Biochemist: The target is a MarR family transcriptional regulator from Nonomuraea phyllanthi.

Target sequence: MVLNSLAAAEAAGLNATDYHALNLLDLTGPLTSGELAVRAGLTTGATTRLIDRLERGGHARRVPDPADRRKVMVESAGTPEGLIAAARNA

Starting minibinder: SGRIRKALDDIADILAEAAGDSLGAIDIKVNVGIRLLNLAKHDDPSLSSKKIAKIKKSLLQYKALAMQPGVSAAEVRKAAENIKREFRALYQ

The predicted pose of the binder on its target:
Amino acid sequence: MVLNSLAAAEAAGLNATDYHALNLLDLTGPLTSGELAVRAGLTTGATTRLIDRLERGGHARRVPDPADRRKVMVESAGTPEGLIAAARNA
Amino acid sequence: SGRIRKALDDIADILAEAAGDSLGAIDIKVNVGIRLLNLAKHDDPSLSSKKIAKIKKSLLQYKALAMQPGVSAAEVRKAAENIKREFRALYQ
Repeated sequence: MVLNSLAAAEAAGLNATDYHALNLLDLTGPLTSGELAVRAGLTTGATTRLIDRLERGGHARRVPDPADRRKVMVESAGTPEGLIAAARNA
Repeated sequence: SGRIRKALDDIADILAEAAGDSLGAIDIKVNVGIRLLNLAKHDDPSLSSKKIAKIKKSLLQYKALAMQPGVSAAEVRKAAENIKREFRALYQ
């Protein structure tokens, strides 16, 4: 059976779009909102709302760009214990 | 830190026993491994980016293997033990 991203997202407690975006951040590391929008195939507004949802859920956070602290990057987040609990419950 | 290193050992052990899991479960477990590597790099920026990228590739290769119908538990365990060694090598 081929992996269904909807099933994986549901098991993680995320909608499919949010799960996909989180996977992108996990694989690439930090991205600007614009870079995430392009990679995820979303409008800027949809991307902002997605980032807000991931942040509220503790899955991602906004951090300053090291090269320019006025610019904002998005990165995946979580605690080691929370991540292991998610893996065990899957 | 020690919490992250423990979690990396724990996820490798979870992956070693994942033969027969649903495809969604395998995907979540592999993604947790990737997220732990990102957390490790954030916690200790001196960790080798090259080694981290290699381990992420190994995790994606593990996922492809573990998702094959009828995959042997021994093959899955062996791939996960390789990942465990790579996690440990990241810190030494």

Structural biologist: All the structures and binding effects we discuss are computed predictions, not measurements.

Biochemist: What does Arg3Asp do in the binder's first helix?

Structural biologist: The ranking hardly moves, so the parent sequence stays. Arg3 lies against the target's Pro80 and forms a salt bridge with Glu81. Aspartate puts a negative charge beside that glutamate, and binder Leu39 loses touch with Pro80. That suggests the bridge contributes little.

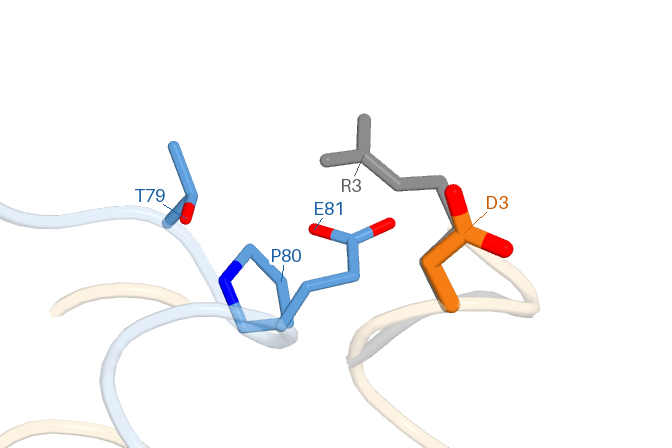
Arg3Asp near target Pro80 and Glu81, with the old side chain gray, the new one orange and target residues blue. Dashes in these pictures mark polar contacts in a single prediction; a bond that most other predictions lack is treated as absent in the text.

Biochemist: And Arg3Gln?

Structural biologist: Predicted affinity is essentially unchanged, and Arg3 remains. Neutral glutamine gives up the salt bridge and only grazes the target's Pro80 and Glu81.

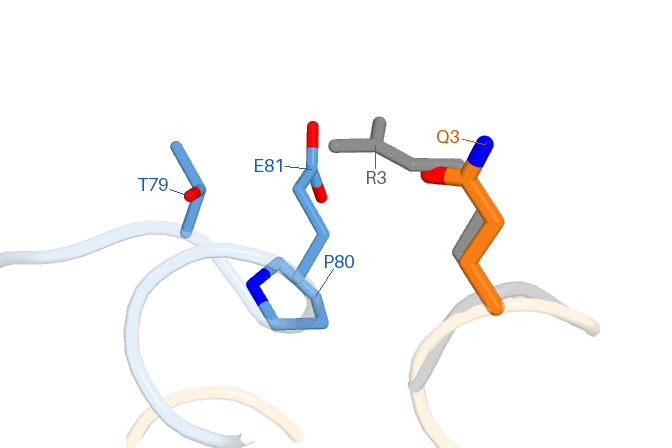
Arg3Gln with target Thr79, Pro80 and Glu81.

Biochemist: What about Leu39Glu, in the second helix?

Structural biologist: It ranks far higher and becomes the parent sequence. Leucine rests on the target's Thr79 and Pro80. Glutamate instead forms a salt bridge with Arg61, lies along Ala77 and Gly78, and hydrogen-bonds to the Gly78 backbone. Binder Arg35 also settles against target Ser76 and Ala77. The carboxylate probably satisfies polar partners that leucine cannot use.

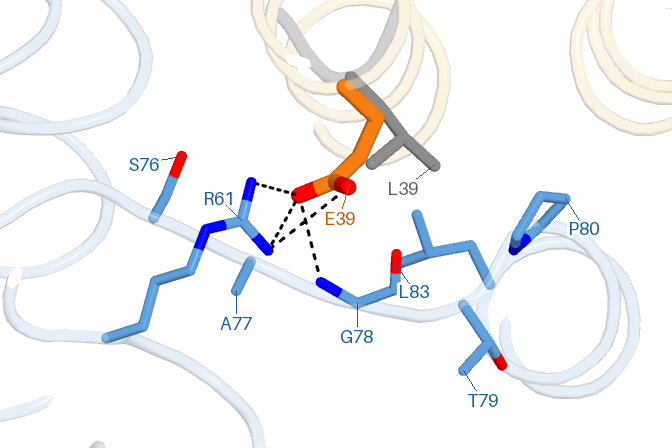
Leu39Glu with target Arg61, Ala77, Gly78, Thr79 and Pro80.

Biochemist: How does Leu23Asp fare in that helix?

Structural biologist: About level with the parent sequence, so it is not kept. Both side chains touch the target's Asn4, a contact that apparently needs no hydrophobic residue.

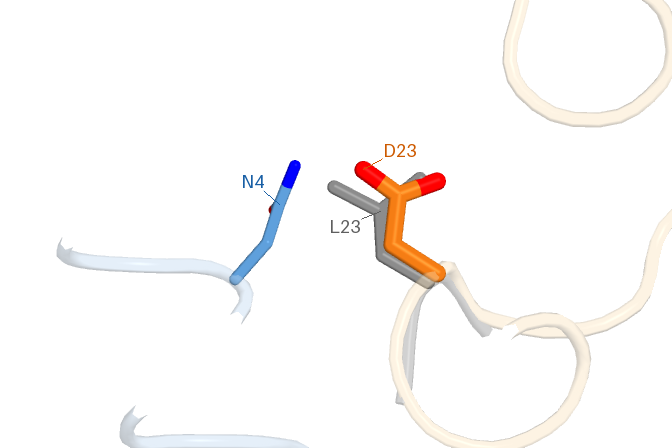
Leu23Asp beside target Asn4.

Biochemist: What happens with Glu39Trp?

Structural biologist: Predicted affinity falls sharply, and Glu39 stays. Tryptophan covers the target's Gly78, Thr79 and Pro80, but forfeits the Arg61 salt bridge and the backbone hydrogen bond. Binder Arg35 leaves Ser76 and Ala77, and binder Ala7 leaves Pro80, while binder Met67 picks up target Asn4. Bulk seems a poor substitute for those polar interactions.

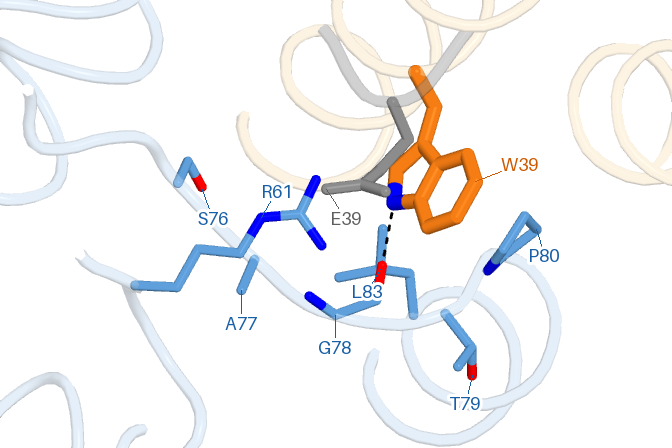
Glu39Trp with target Arg61, Gly78, Thr79 and Pro80.

Biochemist: And Leu60Glu, in the third helix?

Structural biologist: That ranks lower and is dropped. Either residue sits against the target's Leu27, and binder Met67 again gains a contact with Asn4. The likely cost is replacing a pairing of hydrophobic side chains with a charge against a nonpolar surface.

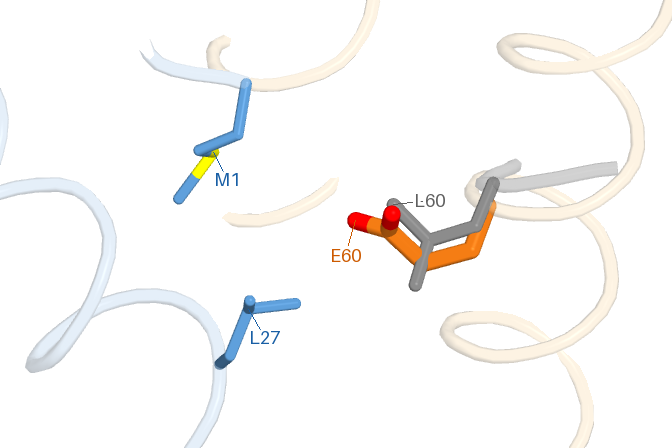
Leu60Glu with target Met1 and Leu27.

Biochemist: Where does Glu39Ile land?

Structural biologist: Far below the parent sequence, which stands. Isoleucine touches the target's Gly78 but can make neither the salt bridge nor the backbone hydrogen bond. Binder Ile34 gains contact with Leu27, but Arg35 loses Ala77, and the hydrogen bonds from binder Asn38 to Ser76 and from binder His42 to Glu75 disappear. Glutamate may help hold this whole polar patch together.

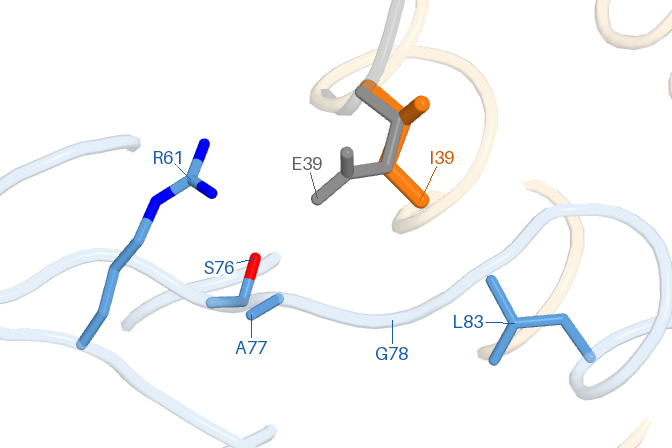
Glu39Ile with target Arg61, Ser76, Ala77 and Gly78.

Biochemist: What does the step to Arg3Lys bring?

Structural biologist: No real change in rank, so arginine stays. Lysine preserves the salt bridge to the target's Glu81. With positive, neutral and negative residues all faring alike, charge here appears unimportant.

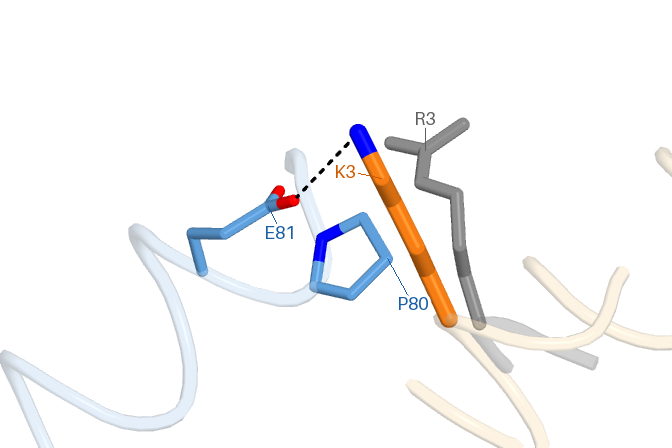
Arg3Lys with target Pro80 and Glu81.

Biochemist: And Leu37Ala, in the second helix?

Structural biologist: Predicted affinity rises, and the swap joins the parent sequence. Neither residue has a lasting contact with the target. Binder Asn38 even loses its hydrogen bond to Ser76, and Glu39 lies less closely against Gly78, though its backbone hydrogen bond survives. The contacts do not explain the gain. A smaller side chain might let the binder's helices settle differently, but that is conjecture.

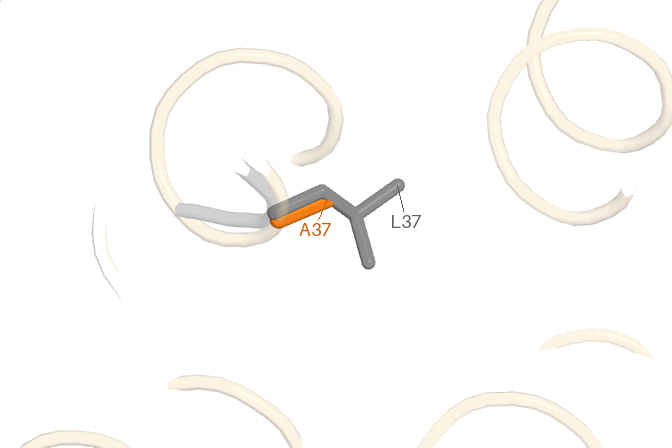
Leu37Ala, with no target residue close enough to be drawn.

Biochemist: How does Leu23Asp do on this new parent sequence?

Structural biologist: Again it ranks about the same and is left out. This time aspartate fails to hold leucine's contact with the target's Asn4, which suggests that contact is dispensable.

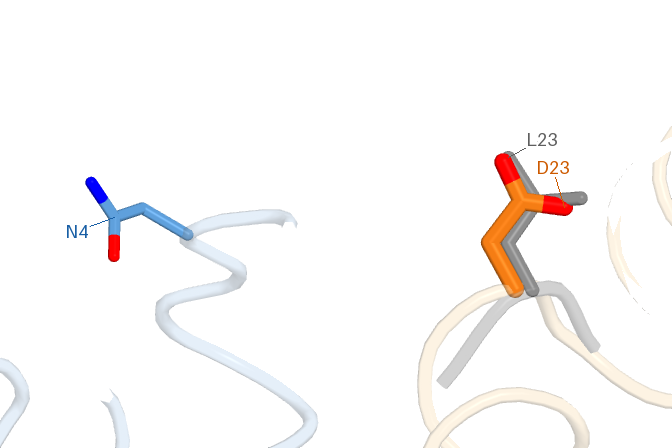
Leu23Asp in the Ala37 design, with target Asn4.

Biochemist: What about Asp10Gln, in the first helix?

Structural biologist: Predicted affinity holds steady, and Asp10 is retained. Glutamine still leans on the target's Ile84 but loses the salt bridge to Arg88. Like the one at binder position 3, this bridge seems to add little.

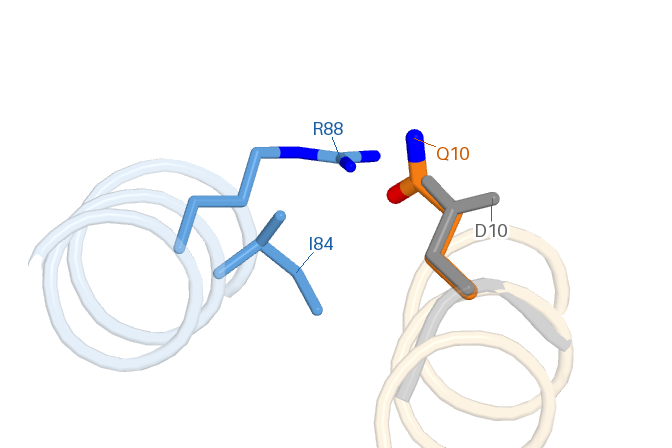
Asp10Gln with target Ile84 and Arg88.

Biochemist: And Gly24Gln, early in the second helix?

Structural biologist: It ranks neither higher nor lower, so glycine stays. Glycine only brushes the target's Ala8, whereas glutamine stretches across target Ala7, Ala8 and Ala11. There is room for a side chain, but the extra contact brings no predicted benefit.

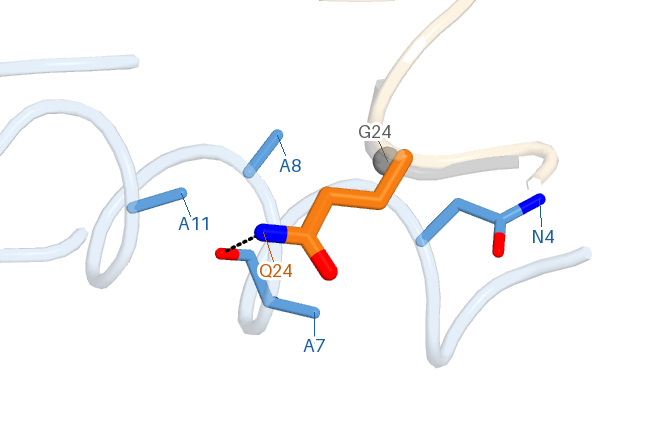
Gly24Gln with target Asn4, Ala7, Ala8 and Ala11.

Biochemist: What comes of Glu39Asp?

Structural biologist: A large fall in predicted affinity, so it is discarded. Aspartate only skims the target's Gly78 and Leu83. The Arg61 salt bridge and Gly78 hydrogen bond are gone, and neither this residue nor binder Arg35 rests on Ala77. Aspartate has the same charge but is one methylene shorter, so the site seems to need reach as well as charge.

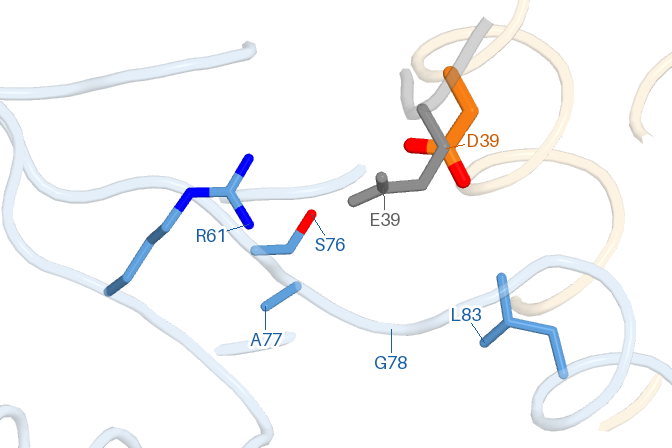
Glu39Asp with target Arg61, Ala77, Gly78 and Leu83.

Biochemist: How about Lys29Met, also in the second helix?

Structural biologist: It ranks much lower, and lysine stays. Both lie against the target's Ala87, so the local contact does not account for the drop. Binder Ile28 gains Ala87 and Val32 gains Ile84, while binder Ala7 loses Pro80 and Ile84, and Asp10 loses Ile84. The swap may shift how the first helix sits on the target.

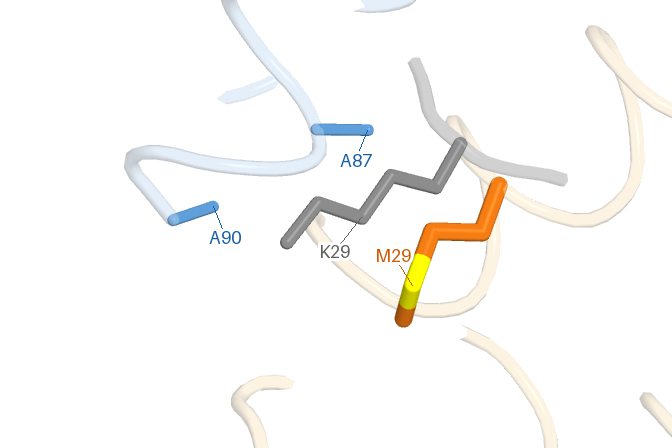
Lys29Met with target Ala87 and Ala90.

Biochemist: And Lys29Tyr?

Structural biologist: Predicted affinity falls steeply here too, and the parent sequence is unchanged. Lysine rests on the target's Ala87, but the model cannot place the tyrosine variant reliably, so there are no new contacts to interpret. Both replacements remove a positive charge, which may matter, although no target salt bridge is seen for Lys29.

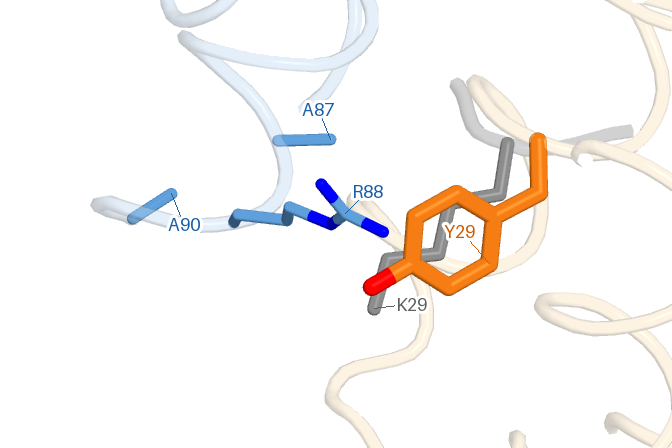
Lys29Tyr with target Ala87, Arg88 and Ala90.

Biochemist: What does Ile34Leu do, further along that helix?

Structural biologist: It ranks higher and is carried forward. In the parent sequence, isoleucine lies against the target's Asp26, while leucine reaches both Asp26 and Leu27. Binder Asn38 gains a hydrogen bond to the backbone of target Leu25, and binder Lys56 gains one to that of Leu27. Leucine branches farther from the backbone, which may let the helix fit this patch more snugly.

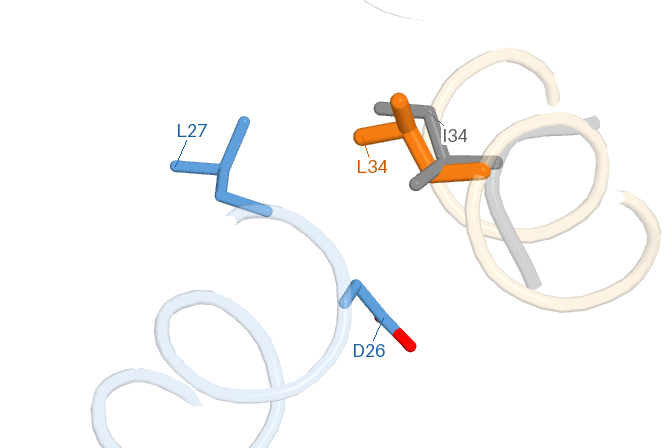
Ile34Leu with target Asp26 and Leu27.

Biochemist: Which design is best overall?

Structural biologist: The one combining Ile34Leu, Leu37Ala and Leu39Glu. It ranks far higher than the starting design, and its interface is predicted with confidence.

Final minibinder: SGRIRKALDDIADILAEAAGDSLGAIDIKVNVGLRLANEAKHDDPSLSSKKIAKIKKSLLQYKALAMQPGVSAAEVRKAAENIKREFRALYQ

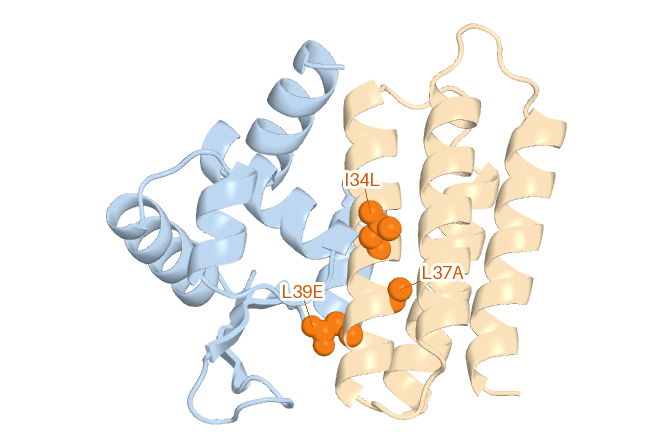
The whole final complex, with the target pale blue, the binder pale orange and side chains that differ from the start as orange spheres.

Biochemist: So what does this target want from a binder?

Structural biologist: The predictions favor a second helix that combines well-placed polar groups with hydrophobic contact. The clearest preference is glutamate at binder position 39, reaching the target's Arg61 and the Gly78 backbone. They also favor leucine at 34 and 60 against target Leu27, lysine at 29 beside Ala87, and alanine over leucine at 37, though the reasons for those last two are uncertain.

Other binder residues carry much of the modelled interface, but no swap tests them. Arg35 pairs with target Asp26, Asp27 and Asn31 hydrogen-bond to Tyr19, His42 bonds to Arg61 and Glu75, and Asn38 and Lys56 bond to the backbone around Asp26. The binder's nonpolar Ala7, Ile11, Ile14, Val32 and Leu36 cover the target helix from Pro80 to Arg88.

Binder positions 3, 10, 23 and 24 tolerate the swaps tried, with no predicted gain. The predictions argue against hydrophobic residues or the shorter aspartate at 39, methionine or tyrosine at 29, and glutamate at 60.